# A minibinder against a DUF3862 domain from Paenibacillus

The target was a DUF3862 domain-containing protein from Paenibacillus, possibly a single domain of a longer chain. Its binding site comprised one face of a β-sheet, an edge strand and the neighboring loops.

Target sequence: MESPSGNTGSAEKVEITKEKYDKINNGMTYKEIIKIVGGKGETITETGEEGSDLHGIGVMYRGKGEVGASATFIFVGDKLQAKSQFGLQ

Starting binder, 94 residues: EKEKEFNFDFTLSFDGETIELDITLVITSDSKSSKDYEKYLEEFDSLLDNNFDKIIEKLKKSGKYSDESISIFEKRFEFLKDLIKEELIKILEQ

Modelled complex:
């Protein structure tokens, strides 16, 4: 029986904590962040021209904490360049 | 009438340095109309822009960075702000 707290049977139901958020630093790849959080987040948008130096990908994780608690990560060239959080515990 | 504080933390990379920016948005849950979330979105924008503009002014005054590098940094900030603003809309509409 695999019954991890809060995310049975779906990789897209991964929740991030403030502790995990704090371990994520700019310069990390999305692959590294997936290992820290325990799964993929939701790719919520792209900006800039594909193939350009300004092309960015936004990924969001829902989190534990306040209602709507979440973390958002911006990757450029597969490297984390910005992160933001609200309400994580 | 309840007030709720929304604390947003931003951690941005510029020229290998880490830049942190935090804002607090206070939202009254018992608003008079559905258009009240528009004022919170404008407040969100204003708080972030005021704080970020101070950071940009310091970077420009330093004389160490090209206009192009600062412009790229501004665009990344705007992208992040827009993403979080979309999530704030969802919270306000619930």
């Amino acid at each position: 029986m695999e019954s991890p707290s809060g995310n049975t049977g779906s990789a897209e139901k991964v929740e991030i904590t403030k502790e995990k958020y704090d371990k994520i630093n700019n310069g990390m790849t999305y692959k590294e962040i997936i290992k820290i959080v325990g799964g993929k987040g939701e790719t919520i948008t792209e900006t800039g021209e594909e193939g350009s130096d300004l092309h960015g990908i936004g990924v969001m994780y829902r989190g534990k904490g306040e209602v709507g608690a979440s973390a958002t990560f911006i990757f450029v060239g597969d490297k984390l360049q910005a992160k933001s959080q609200f309400g994580l515990q | 009438e309840k007030e709720k504080e929304f604390n947003f933390d931003f951690t941005l990379s510029f020229d290998g340095e880490t830049i942190e920016l935090d804002i607090t948005l206070v939202i009254t849950s018992d608003s008079k109309s559905s258009k009240d979330y528009e004022k919170y979105l404008e407040e969100f924008d204003s708080l972030l822009d005021n704080n970020f503009d101070k950071i940009i002014e310091k970077l420009k005054k330093s004389g160490k960075y090209s206009d192009e590098s600062i412009s790229i940094f501004e665009k990344r900030f705007e992208f992040l702000k827009d993403l979080i603003k979309e999530e704030l809309i969802k919270i306000l509409e619930q």

The binder's first strand paired with the target's edge strand from Gln81 to Gln85, while its second helix lay across the sheet. A script chose the mutations, each made on the incumbent, the best design at that point. All structures and effects came from computing and comparing predicted complexes, and none was measured.

## The sheet face and its margins

Predicted binding deteriorated after L80F. The binder's Leu80 had rested on the target's Thr72, Ile74 and Ser84. Phenylalanine kept Ile74 and Ser84 but exchanged Thr72 for Ala82, and the binder's Ile84 settled against Thr72. A rigid ring probably fitted this patch less well than the smaller, branched leucine.

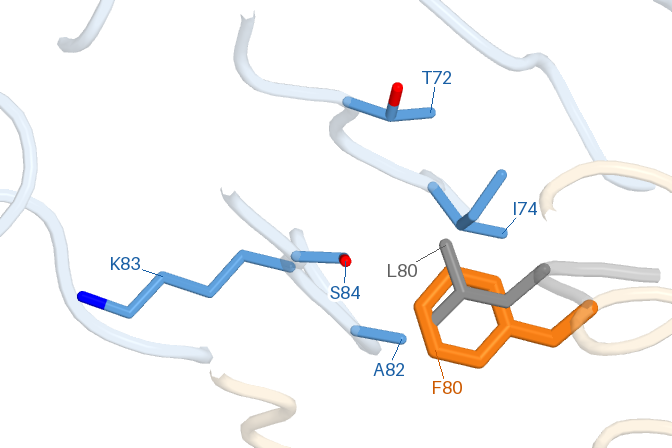
L80F beside the target's Thr72, Ile74, Ala82 and Ser84, with the old side chain gray, the new one orange and target residues blue. The close-ups each come from a single predicted structure, whose polar contacts are dashed; the description keeps to bonds found in a majority of the models.

Relative to the incumbent, F8Y seemed to disfavor complex formation in the model. Like Phe8 before it, the tyrosine lay against the target's Phe86, and it also reached Glu66. However, the binder shifted and its Ile91 lost contact with Phe86, suggesting that the added hydroxyl disturbed a nonpolar cluster.

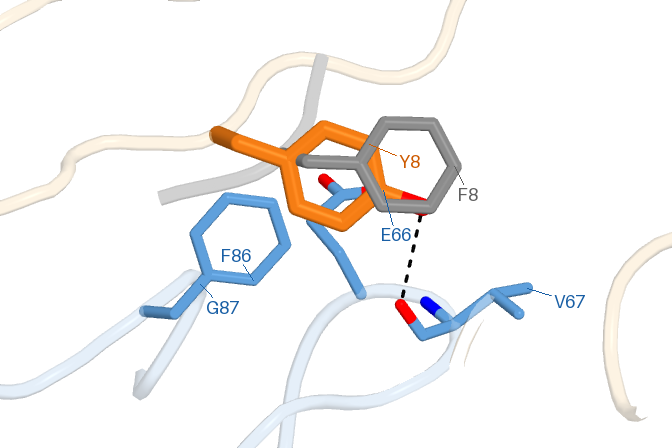
F8Y near the target's Glu66 and Phe86, with the old binder superimposed on the new placement.

When I72R was introduced, predicted binding weakened. Both the binder's Ile72 and its replacement touched Leu54 in a target loop. Arginine formed no salt bridge with the adjacent Asp53, so it apparently brought an uncompensated charge to a hydrophobic contact.

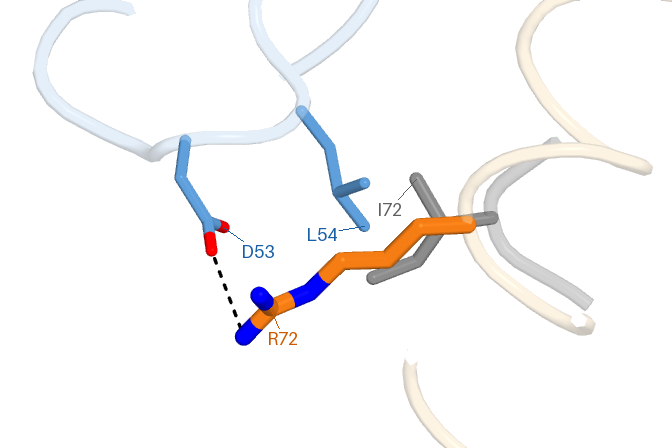
I72R beside the target's Asp53 and Leu54.

The modelled complex bearing F6W was likely about as tight as the incumbent's. Tryptophan met the target's Phe86 just as the binder's Phe6 had, and its larger ring found no further partner. Either aromatic seemed adequate, and the incumbent was kept.

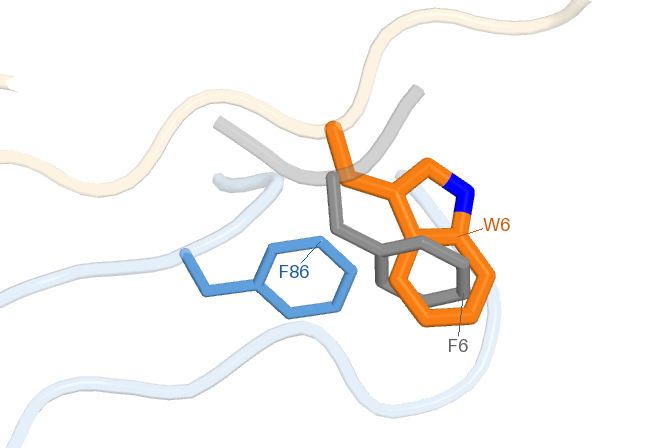
F6W against the target's Phe86.

## The middle of the interface

According to the model, I84S likely diminished binding. The binder's Ile84 had only grazed the target's Thr72 and Ser84. Serine remained in faint contact with Ser84 alone, and a backbone hydrogen bond from the binder's Asp9 to that residue disappeared. The short side chain probably gave up bulk without reaching a polar partner.

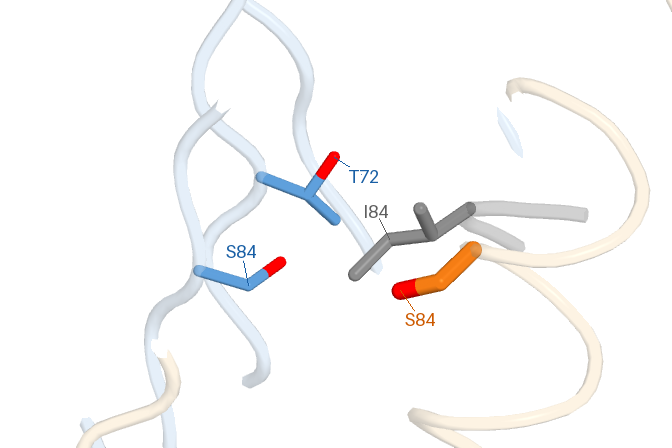
I84S opposite the target's Thr72 and Ser84.

The computed outcome of R76Y was strongly negative for binding. The binder's Arg76 had lain against the target's Val76, whereas tyrosine contacted Ile74 and Ala82 and hydrogen-bonded to Thr72 and Ser84. The binder moved, its Asp9 lost hydrogen bonds to Ser84 and Gln85, and its Thr11 came away from Lys83. The new contacts appeared to come at the expense of the paired strand.

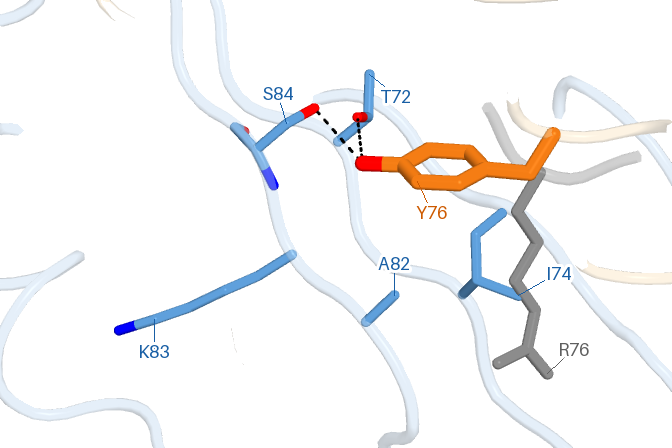
R76Y among the target's Thr72, Ile74, Ala82 and Ser84, with the old binder overlaid on the new placement.

Predicted binding deteriorated sharply after L12Y. Leu12, in the binder's first strand, had only brushed the target's Asn26, Gln81 and Ala82, yet with tyrosine the model could not place the binder reliably. The ring may have been too large for this space, although the original contacts did not reveal the cause.

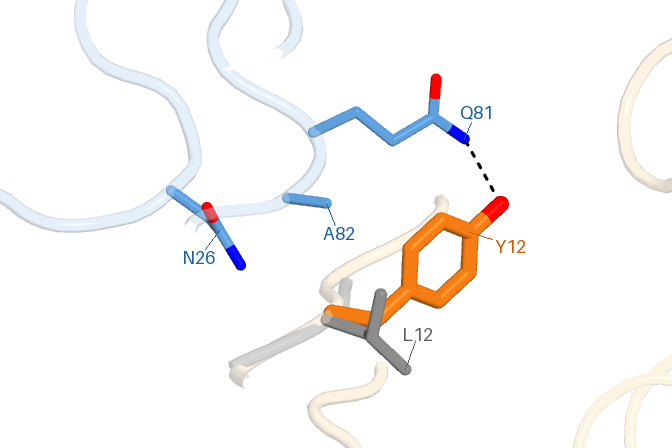
L12Y near the target's Asn26, Gln81 and Ala82.

## The second helix and the Phe86 corner

I91H seemed to disfavor the modelled complex relative to the incumbent. Ile91, near the binder's C-terminus, had covered the target's Gly68 and Phe86, and histidine retained only Phe86. A flat, polar ring was presumably a poorer match for this corner than an aliphatic side chain.

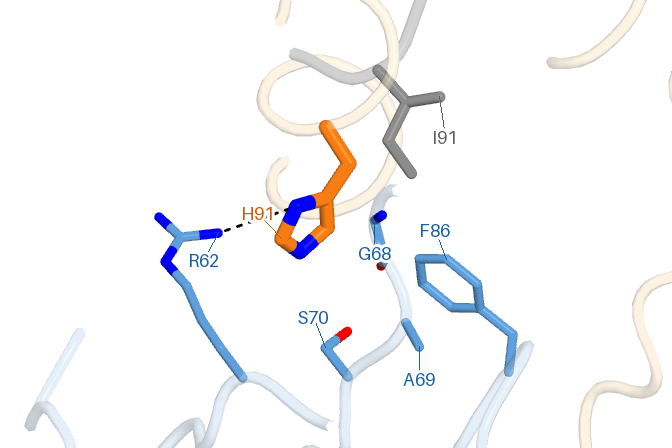
I91H beside the target's Gly68 and Phe86.

With R76A, predicted binding was greatly weakened. Alanine touched the target's Ile74 in place of Val76, and the binder shifted. Its Ser13 gained contacts with Asn26 and Lys83, but its Phe6 left Phe86 and its Asp9 lost backbone hydrogen bonds to Ser84 and Gln85. Since tyrosine had also displaced the binder, the long, flexible arginine probably helped seat the helix in a way that preserved strand pairing.

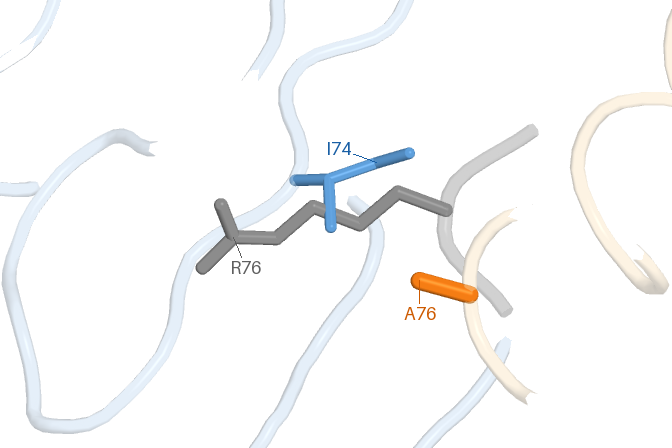
R76A near the target's Ile74, with the old binder superimposed on the new placement.

The complex bearing F8N was predicted to be far looser than the incumbent's. A small amide replaced the binder ring that had lain on the target's Phe86, and no dependable arrangement of the chains emerged. Together with F8Y, this suggested that the position needed a large and wholly nonpolar side chain.

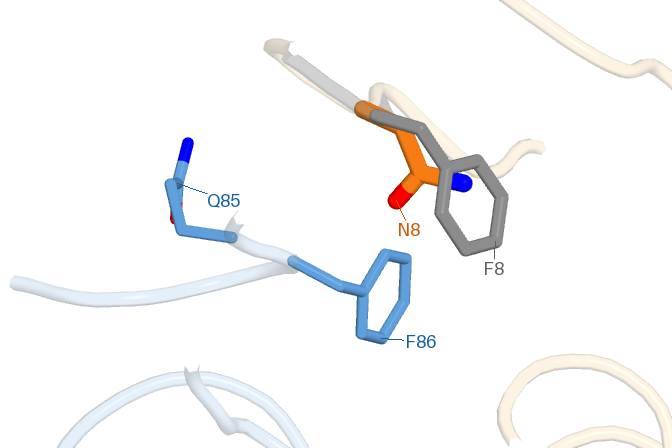
F8N beside the target's Gln85 and Phe86.

By the model's account, L83Y likely diminished binding severely. The binder's Leu83 had sat on the target's Thr45, Thr72 and Ile74. Tyrosine left Thr72, reached Ile44 and Ile57, and hydrogen-bonded to the backbone of Gly56 and Ile57, while the binder's Glu87 bonded to Thr72. These gains did not explain the result, though burying a bulky, polar ring may have been costly.

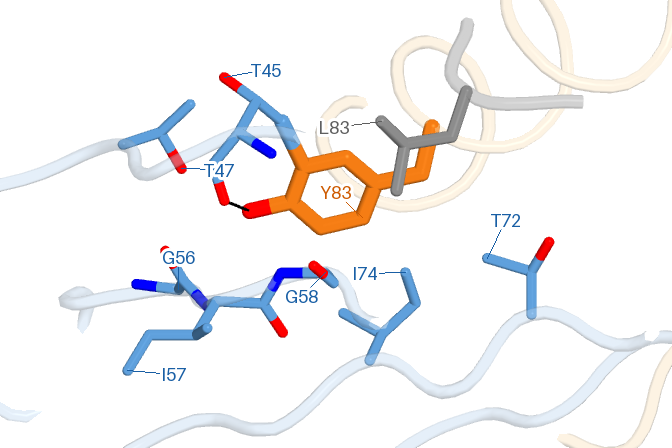
L83Y among the target's Thr45, Gly56, Ile57, Thr72 and Ile74.

## The binder's first strand

The computed effect of K4F on binding was strongly negative. The binder's Lys4 had formed a salt bridge with Glu66 in a target loop. Phenylalanine could not supply that charge, and the binder's placement became uncertain, implying that the ion pair helped anchor this end of the strand.

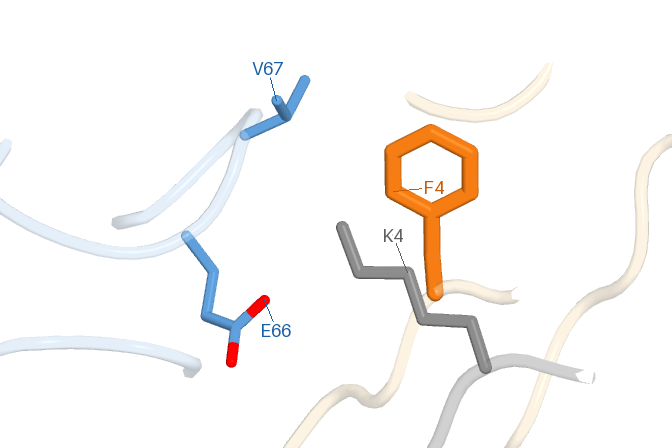
K4F near the target's Glu66 and Val67, with the variant overlaid on the earlier design's placement.

Predicted binding declined after F6V. Valine still touched the target's Phe86, and the binder's Ile84 gained contact with Thr72, so no partner was lost. Given that tryptophan had been tolerated, position 6 probably benefited from a broad aromatic surface that valine could not offer.

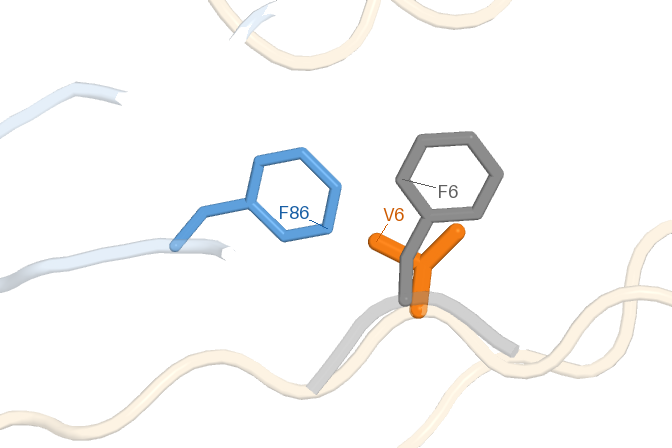
F6V against the target's Phe86.

In the model, F10H seemed to strongly disfavor complex formation. The binder's Phe10 had lain over the target's Ser84, whereas the histidine variant yielded no trustworthy complex. A smaller, more polar ring may have been ill suited to the junction of the paired strands, or to the binder's own core.

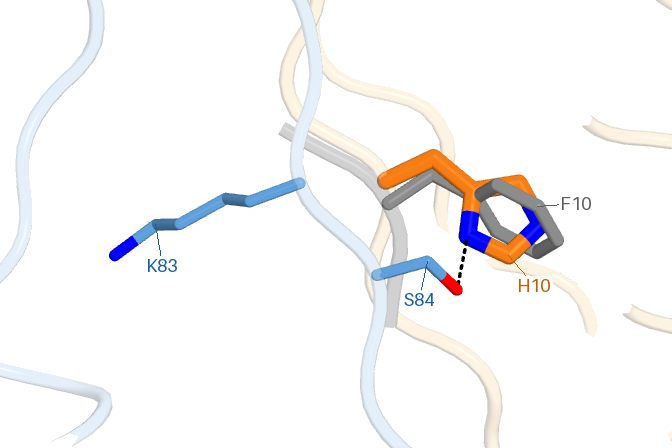
F10H beside the target's Lys83 and Ser84.

## The helix near the target's Thr72 and Met60

When I84D was introduced, predicted binding improved, and this variant became the incumbent. Where the binder's isoleucine had scarcely reached the target's Thr72 and Ser84, aspartate hydrogen-bonded to both. Its carboxylate could plausibly bridge hydroxyls that the shorter serine had not engaged. The backbone bond from the binder's Asp9 to Ser84 vanished here too, so that loss alone was unlikely to explain the result of I84S.

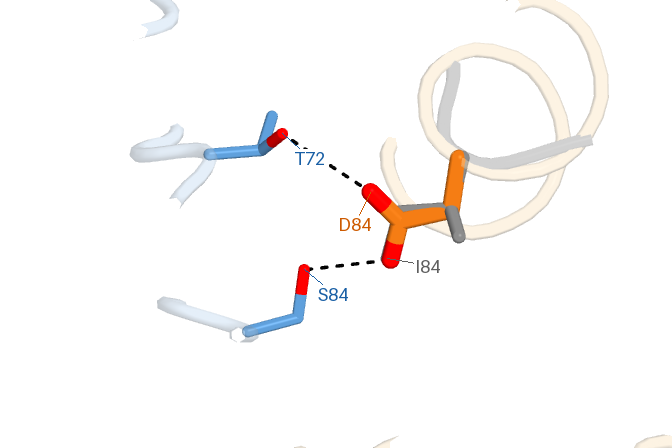
I84D opposite the target's Thr72 and Ser84.

With E87Q added, the modelled complex was likely tighter than with I84D alone, and both mutations were carried forward. In the incumbent, the binder's Glu87 had contacted the target's Met60 and formed a salt bridge with Arg62. Glutamine gave up that bridge and only skimmed Met60, Gly68 and Ser70. Elsewhere, the binder's Ile72 gained contact with Asp53 and Leu54, and its Phe79 with Gly58, while its Arg76 left Gln81 and its Leu83 left Ile44. The local contacts did not account for the gain. Removing a negative charge one turn from Asp84 may have let the helix settle better.

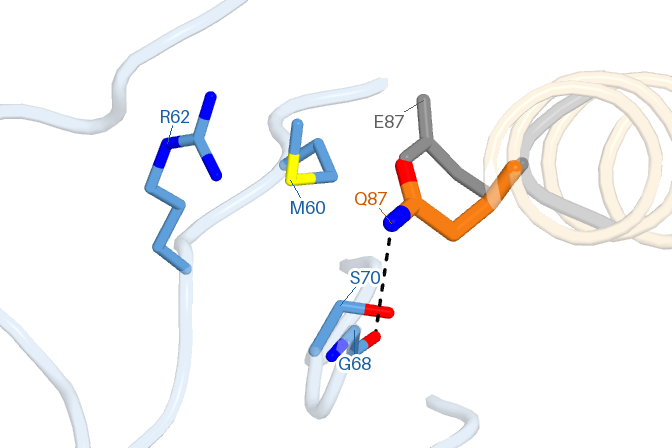
E87Q near the target's Met60, Arg62, Gly68 and Ser70.

## The interface as a whole

The best design combined I84D and E87Q. Its interface was modelled with confidence, and its predicted binding was far better than that of the starting binder.

Final sequence: EKEKEFNFDFTLSFDGETIELDITLVITSDSKSSKDYEKYLEEFDSLLDNNFDKIIEKLKKSGKYSDESISIFEKRFEFLKDLDKEQLIKILEQ

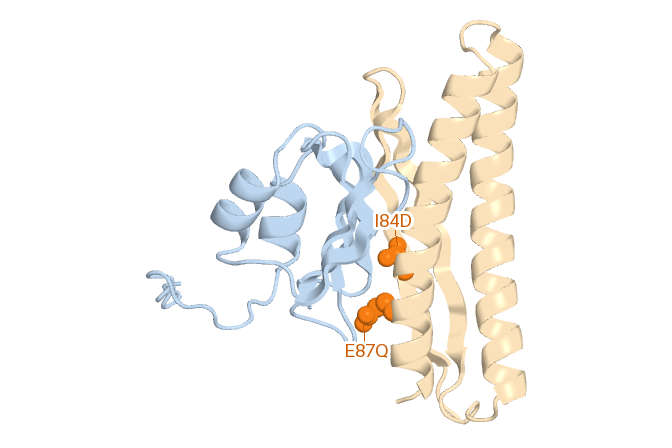
The final complex, with the target pale blue, the binder pale orange and the side chains that differ from the start as orange spheres.

The predictions favored a binder whose Asp9, Thr11 and Ser13 paired through their backbones with the target's Gln85, Lys83 and Gln81. Along that binder strand, they preferred lysine at 4 facing the target's Glu66, a large aromatic at 6, phenylalanine at 8 and 10, and leucine at 12. The binder's residues 6 and 8 joined its Ile91 in a nonpolar cluster around the target's Phe86.

On the binder's helix, they favored leucines at 80 and 83 over the sheet around the target's Thr72, isoleucine at 72 against Leu54, and arginine at 76 against Val76. The binder's Phe79 covered a broad patch of the sheet but was never varied. Aspartate at 84 suited the hydroxyls of the target's Thr72 and Ser84, and alongside it a neutral glutamine was preferred to glutamate at 87.

The predictions disfavored aromatic rings in place of these leucines, polar groups in the hydrophobic contacts, removal of the charge at binder position 4, and changes that pulled the paired strands out of alignment, even when they offered new hydrogen bonds.